# Side-chain requirements of a nanobody against Cryptosporidium profilin

The nanobody covered the N-terminal helix of Cryptosporidium profilin, the short loop preceding it and a neighbouring patch at the C-terminus. All structures and outcomes were computed by prediction, and none was measured at the bench.

Target: MASAWDNLLKEWLIDTKTVCLAGLCSISSHSIYAACSDEGDPWKELIKEDHEVNVTQVDGVSEAPETVNELSTIISAVSEGSSPKGVWVGGKQYRIISVEKGFEQNNINVIFCTRNQGGCFLVDTGNDNVVICVYDETKNQVAGNCKKNALVFAEYLAAQGY

Starting nanobody: DVQLVESGGGLVQPGGSLRLSCAASGRTDSIAVTGWFRQAPGKAREFVVAIDLLGKTYDAVSLEGRFTISRDNAKNTVYLQINSLRPEDTAVYYCASSTRPRGHNAYDEEYYDYWGQGTLVTVSS

A model of the two together, with the target as the first chain:
Amino acid sequence: MASAWDNLLKEWLIDTKTVCLAGLCSISSHSIYAACSDEGDPWKELIKEDHEVNVTQVDGVSEAPETVNELSTIISAVSEGSSPKGVWVGGKQYRIISVEKGFEQNNINVIFCTRNQGGCFLVDTGNDNVVICVYDETKNQVAGNCKKNALVFAEYLAAQGY
Amino acid sequence: DVQLVESGGGLVQPGGSLRLSCAASGRTDSIAVTGWFRQAPGKAREFVVAIDLLGKTYDAVSLEGRFTISRDNAKNTVYLQINSLRPEDTAVYYCASSTRPRGHNAYDEEYYDYWGQGTLVTVSS
Repeated sequence: MASAWDNLLKEWLIDTKTVCLAGLCSISSHSIYAACSDEGDPWKELIKEDHEVNVTQVDGVSEAPETVNELSTIISAVSEGSSPKGVWVGGKQYRIISVEKGFEQNNINVIFCTRNQGGCFLVDTGNDNVVICVYDETKNQVAGNCKKNALVFAEYLAAQGY
Repeated sequence: DVQLVESGGGLVQPGGSLRLSCAASGRTDSIAVTGWFRQAPGKAREFVVAIDLLGKTYDAVSLEGRFTISRDNAKNTVYLQINSLRPEDTAVYYCASSTRPRGHNAYDEEYYDYWGQGTLVTVSS
């Protein structure tokens, strides 16, 4: 049964048909507290268990496994503007394309990430809350519409102190 | 499912104040909007005030700010403070809740999924 926060994501984001997967997380608690998707189980779609990636070592030749915690990569992206292991959402890797700080003269920070045939926006409301919005180009969703709706929602949260 | 129980009604003098409580139980994490309605004898039930998930309030304009809604999340309880009571405030007051988070429909009875039994407020003439 969906929580009120899950339904907030549904009405503001998923129902626009511009976002296929959405989440809310708290930076300080290091936790996701809401999830919604257009298909499947939102929680399974949004976050996967830790996994390993092979990272080329300083010798330029050897590789060693490093653990990826997906939520940590999301928080690193919004807090630091970078994530050396990539940004991971729902088992998929994204690359950061742009970082916008203080969007529209407020504390809202926007991290735009892309991958083949899709992307995501990570929007820090400035009040410990991060909005996660994923779009899928195979569903005719595009970055511009996803960004617009993610920002509208993040500004709504920020106006209420979230 | 959500269960709502109102309390705090009673007989009061004109000009007095009263605080009604709405205690929620069950799936309280699904509550997005809580509202108060009232029904005077022989009249249709009317919207009084509501509060949404984020704390934004929605007031009936005709009530001149005499009705204040507040929420205590730790107790899963919503309150209605009624000030400067008038005889026309005599009514059964109902608490209602909705799982739908956008409160722009808060004044519409159709958008509330769960209702309490009501508590009677009588303002003596």

Numbering is sequential along each chain, not by an antibody scheme. Initially, the nanobody's CDR1 met profilin's Met1 and Ala4, CDR2 lay against Ala4, Trp5 and the C-terminal patch, and CDR3 followed the helix from Asn7 to Trp12. Each mutant was made from, and compared with, the best design so far, termed the incumbent.

## 1. D52V+L54R+R102K

In CDR2, Asp52 grazed profilin's Tyr156, while Leu54 packed against Trp5, Tyr156, Leu157, Gln160 and Tyr162; in CDR3, Arg102 contacted Glu11 and Trp12. Predicted affinity fell sharply, and no reliable complex emerged. Placing a charge in the largely hydrophobic patch around Leu54 was one plausible cause.

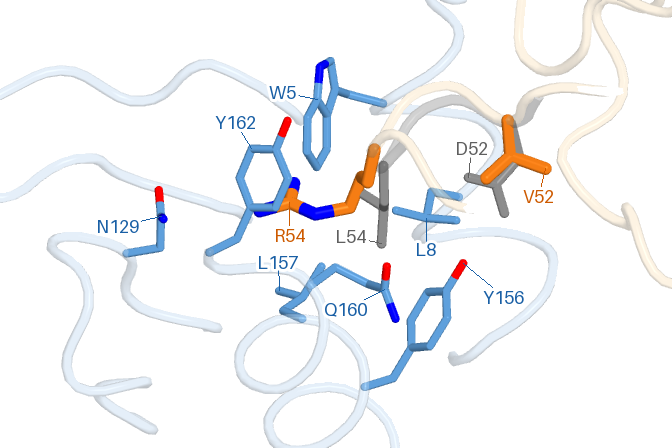
L54R and D52V overlaid on the earlier pose near profilin's Trp5, Tyr156 and Tyr162, with old side chains gray, new ones orange and target residues blue. Here and below, any dashes link polar atoms that lie close in one sampled model; the text counts only contacts that most of the models share.

## 2. I31T+T99N

Ile31 of CDR1 brushed the target's Ala4, and the backbone of Thr99 in CDR3 hydrogen-bonded to Asn7. The mutant was predicted to bind far worse and could not be placed with confidence. Asparagine can make the same backbone bond, so the contacts offered no clear explanation.

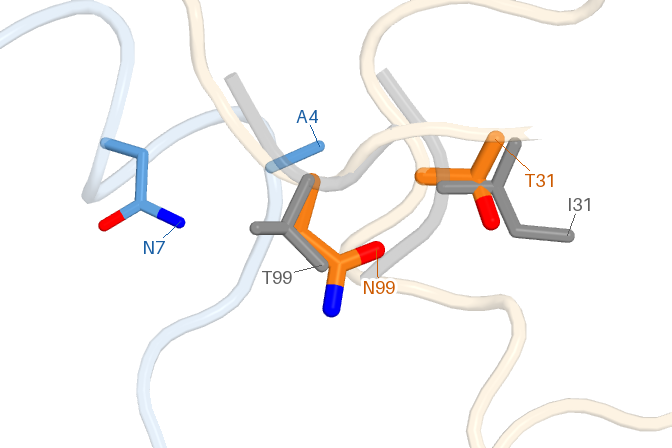
T99N and I31T overlaid on the earlier pose beside profilin's Ala4 and Asn7.

## 3. R27Y+R102I

Arg27 of CDR1 rested against profilin's Met1, while Arg102 lay on Glu11 and Trp12, bonding to Glu11 through its backbone. Predicted affinity was lower, and the binding mode was uncertain. Isoleucine removed a positive charge beside a glutamate, which may have been costly.

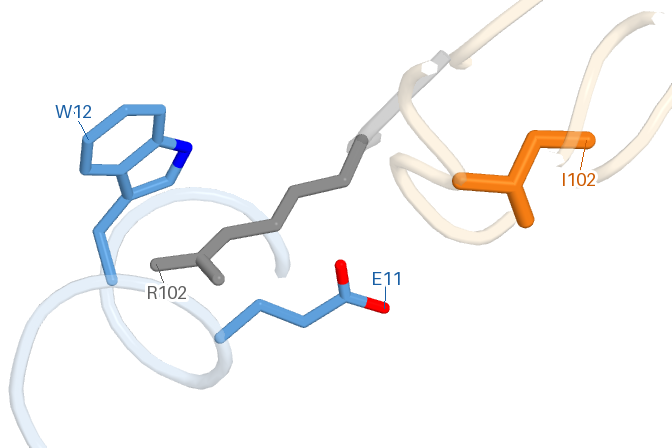
R102I overlaid on the earlier pose near profilin's Glu11 and Trp12.

## 4. L53F+L54F+T99I

Leu53 of CDR2 covered the target's Ala4 and Trp5, Leu54 occupied the adjoining patch, and Thr99 bonded to Asn7. This was a much poorer predicted binder, without a dependable pose. Adjacent phenyl rings may have crowded Trp5, although T99I could equally have been responsible.

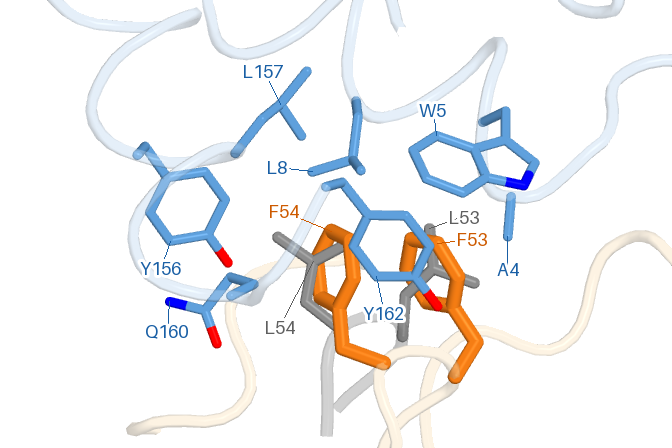
L53F and L54F near profilin's Trp5, Leu8 and Tyr156.

## 5. L53Q+T99V+P101Y

Alongside the contacts of Leu53 and Thr99, Pro101 of CDR3 packed against profilin's Asn7, Leu8 and Glu11. Predicted affinity dropped steeply, leaving no credible complex. Glutamine perhaps suited the nonpolar surface poorly, and tyrosine may have been too large to lie against the helix.

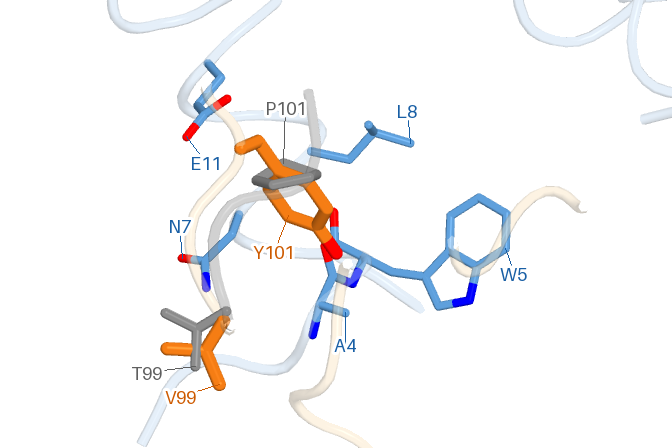
P101Y and T99V overlaid on the earlier pose along profilin's Asn7, Leu8 and Glu11.

## 6. R27Y+L53F+R100S

Arg27 touched the target's Met1, Leu53 touched Ala4 and Trp5, and Arg100 of CDR3 only skimmed Glu11. The mutant was predicted to bind far better and became the incumbent.

Tyr27 kept the packing on Met1 and hydrogen-bonded to its backbone, Phe53 reached further to Leu8, and Ser100 remained marginal. Arg102 gained a salt bridge to Glu11 but left Trp12, and Leu54 left Leu157. Fuller hydrophobic coverage and new polar contacts probably contributed. R27Y and L53F had each appeared in a losing mutant, so a combination's fate was a poor guide to its parts.

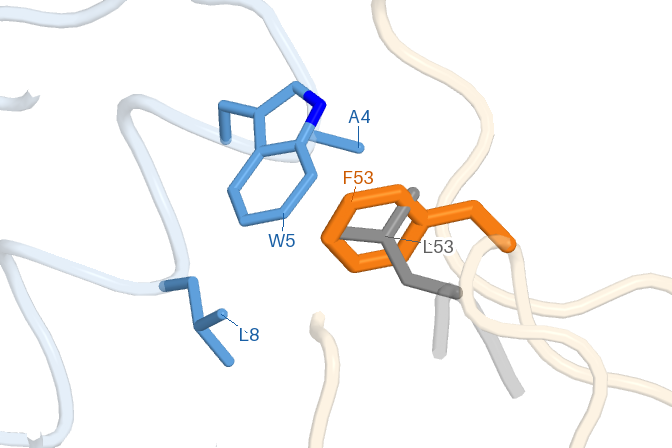
L53F against profilin's Ala4, Trp5 and Leu8.

## 7. Y27V+F53Y

Tyr27 held profilin's Met1, and Phe53 spanned Ala4, Trp5 and Leu8. Predicted affinity was much lower, with no trustworthy pose. Valine has no hydroxyl to offer Met1, and tyrosine at 53 may have buried one in nonpolar surroundings.

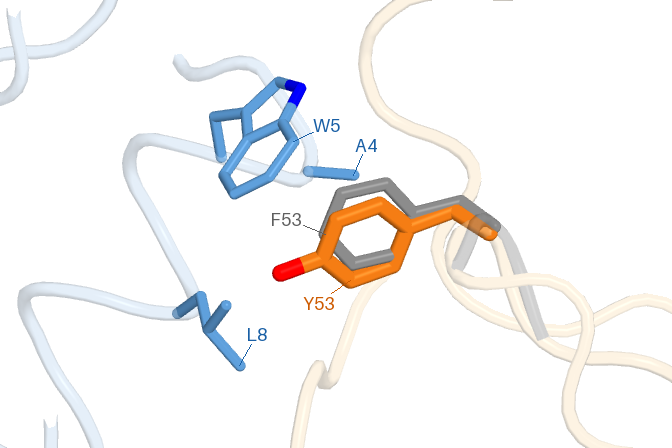
F53Y overlaid on the earlier pose by profilin's Ala4, Trp5 and Leu8.

## 8. P101T+N105R+Y107P

Pro101 sat on the target's Asn7, Leu8 and Glu11, whereas Asn105 and Tyr107, also in CDR3, made no persistent contact. Predicted affinity rose, and all three mutations were carried forward.

Thr101 still packed against Asn7 and Leu8, and now hydrogen-bonded to Glu11 through both backbone and side chain. Unlike proline, threonine has an amide hydrogen and a hydroxyl to donate, a likely advantage beside a carboxylate. Arg105 and Pro107 stayed off the target but may have shaped the loop. In this design, Ser100 also bonded to Glu11, Arg102 formed a salt bridge with Asp15, and Tyr27 reached Ala2.

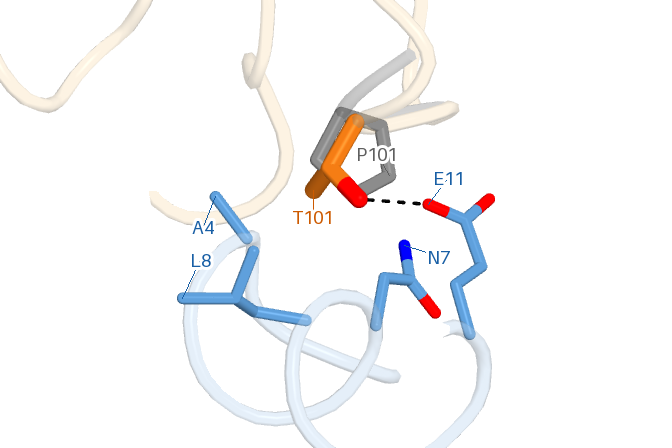
P101T beside profilin's Asn7, Leu8 and Glu11.

## 9. Y27R+T101Y

Tyr27 covered profilin's Met1 and Ala2, and Thr101 anchored Glu11. The result was a far poorer predicted binder whose pose was unresolved. As in mutant 5, tyrosine at 101 may have been too bulky, though the reversion at 27 confounded this reading.

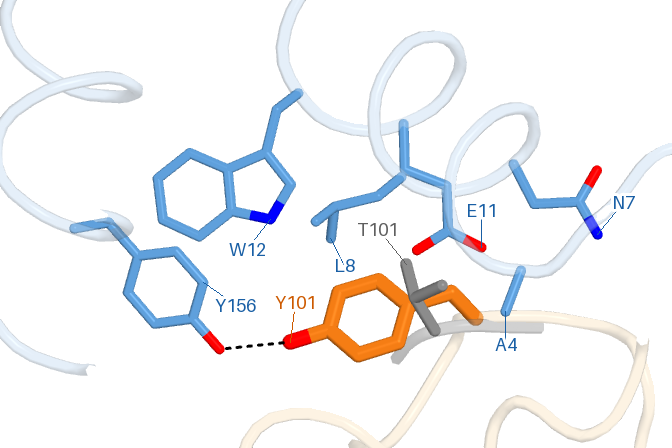
T101Y near profilin's Asn7, Leu8, Glu11 and Trp12.

## 10. Y27W+F53Y+S100M

Tyr27 engaged the target's N-terminus, Phe53 covered Ala4, Trp5 and Leu8, and Ser100 bonded to Glu11. Predicted affinity fell heavily, and no convincing complex formed. Methionine could not replace the serine hydroxyl, and the recurrence of F53Y added to suspicion of a polar group there.

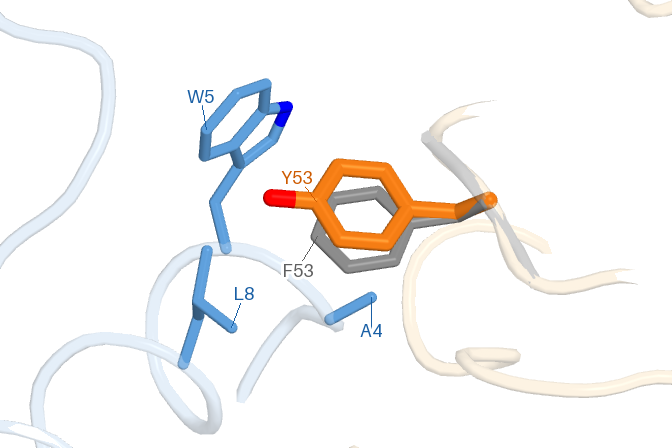
F53Y overlaid on the earlier pose near profilin's Ala4, Trp5 and Leu8.

## 11. T101L+R102K

Thr101 bonded to profilin's Glu11, while Arg102 packed against it and paired with Asp15. The mutant was predicted to bind much worse. Leu101 touched only Leu8, and Lys102 made no lasting contact. Conserving charge was apparently insufficient, perhaps because lysine lacks arginine's reach or because leucine displaced the loop.

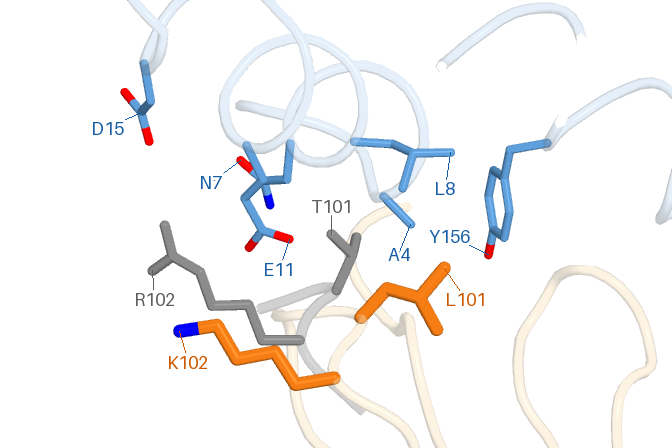
T101L and R102K near profilin's Leu8, Glu11 and Asp15.

## 12. Y27R+T101P

These reversions replaced Tyr27, on the target's Met1 and Ala2, and Thr101, on Asn7, Leu8 and Glu11. Predicted affinity was far lower. Arg27 retained Met1, including the hydrogen bond, but not Ala2. Pro101 packed without bonding to Glu11, and Arg102 lost Asp15, suggesting that the polar contacts of CDR3 depended on one another.

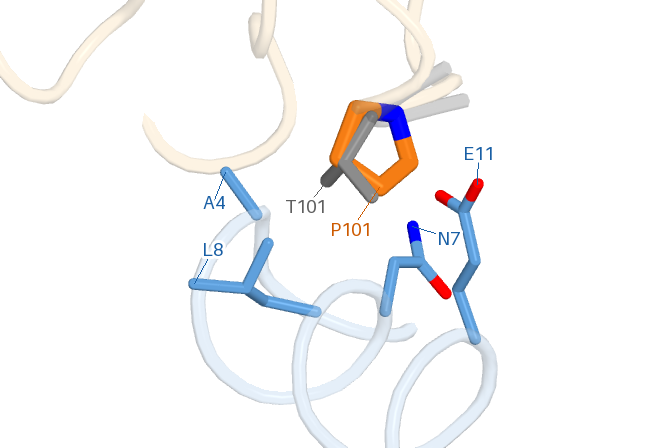
T101P against profilin's Asn7, Leu8 and Glu11.

## 13. Y27R+F53L

Here Tyr27 was reverted together with Phe53, which lay on profilin's Ala4, Trp5 and Leu8. A large fall in predicted affinity followed. Arg27 merely packed against Met1, Leu53 fell short of Leu8, and the Asp15 salt bridge disappeared. Leu54 regained Leu157 and Gln160, evidently without compensating.

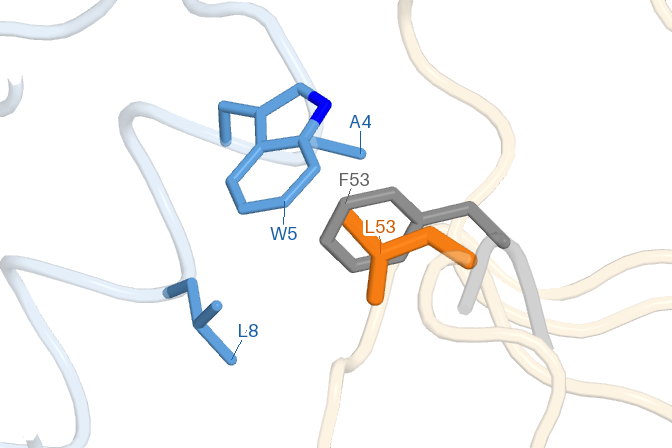
F53L beside profilin's Ala4, Trp5 and Leu8.

## 14. Y111F+Y114M

Neither Tyr111 nor Tyr114, both late in CDR3, touched the target consistently. The mutant was a better predicted binder and replaced the incumbent. Phe111 and Met114 likewise made no stable contact, so the interface did not explain the gain; an effect on loop conformation was possible.

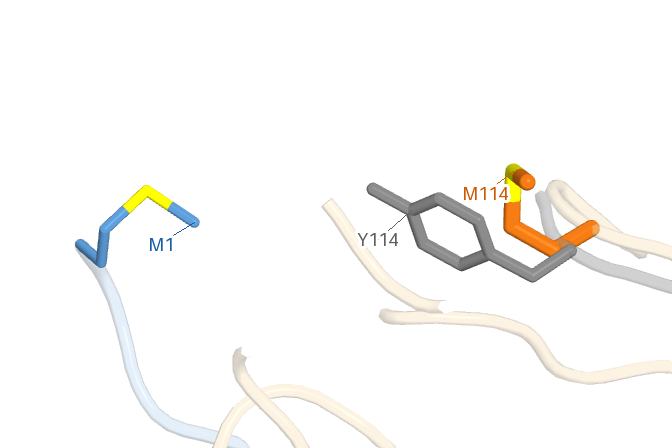
Y114M with profilin's Met1.

## 15. T101L+R102K

This pair was tried again in the new incumbent, where Thr101 still bonded to profilin's Glu11 and Arg102 to Asp15. Again, predicted affinity was much lower. Leu101 now packed against Asn7, Leu8 and Glu11, but Lys102 was disengaged, and the bonds from Thr99 to Asn7 and Ser100 to Glu11 were lost. Packing alone seemed unable to replace the polar network.

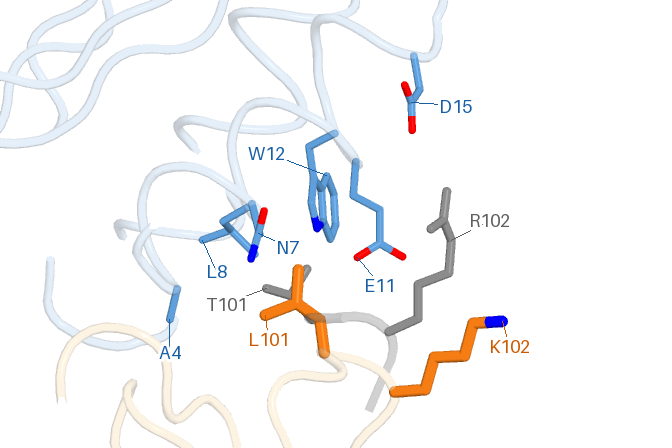
T101L and R102K along profilin's Asn7, Leu8, Glu11 and Asp15.

## 16. F53L+S100N

Phe53 covered the target's Ala4, Trp5 and Leu8, and Ser100 hydrogen-bonded to Glu11. The mutant was predicted to bind far worse. Leu53 again missed Leu8, Asn100 had no steady partner, and Arg102 lost Asp15, although Leu54 recovered Leu157. Reduced coverage and a weakened hold on the acidic residues probably both mattered.

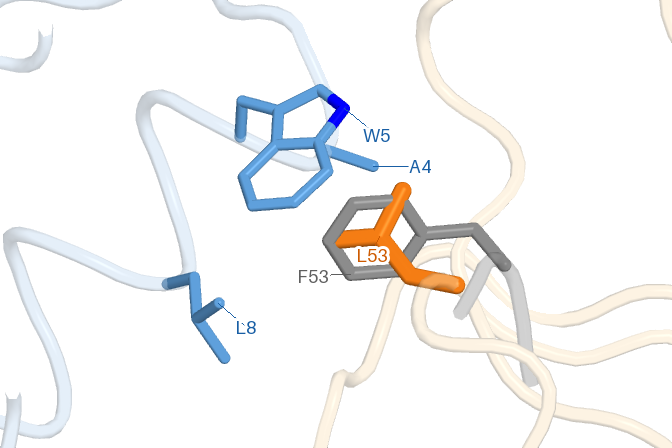
F53L near profilin's Ala4, Trp5 and Leu8.

## What the target favored

The best design was mutant 14, carrying R27Y+L53F+R100S+P101T+N105R+Y107P+Y111F+Y114M. It was predicted to bind far better than the starting nanobody, through a confidently modelled interface.

Final nanobody: DVQLVESGGGLVQPGGSLRLSCAASGYTDSIAVTGWFRQAPGKAREFVVAIDFLGKTYDAVSLEGRFTISRDNAKNTVYLQINSLRPEDTAVYYCASSTSTRGHRAPDEEFYDMWGQGTLVTVSS

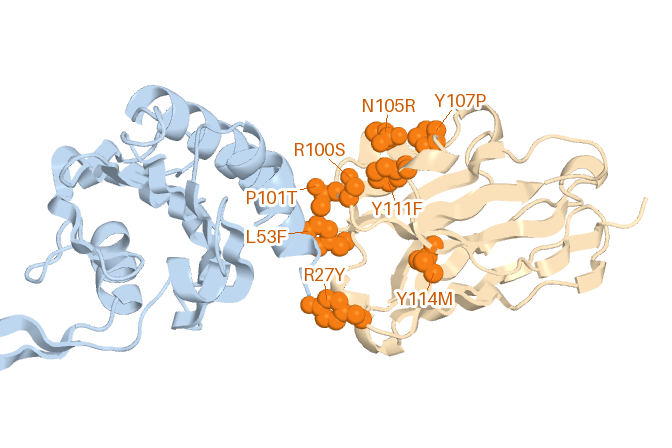
The final complex, with profilin pale blue, the nanobody pale orange and side chains that differ from the start as orange spheres.

No mutation was tested alone, so individual preferences remained inferences. The predictions favored tyrosine at binder position 27, covering profilin's Met1 and Ala2; phenylalanine at 53, spanning Ala4, Trp5 and Leu8; and leucine at 54, against Trp5, Tyr156 and Tyr162. The backbones of the binder's Asp29 and Thr99 secured Ala4 and Asn7. On the acidic stretch of the helix, the predictions favored small hydroxyl-bearing residues at 100 and 101 to bond with Glu11, followed by arginine at 102 to reach Asp15.

They disfavored combinations that put a polar or smaller side chain at 53, charge or bulk at 54, larger residues at 100 or 101, or lysine or isoleucine at 102, as well as those that gave up Tyr27 or restored Pro101.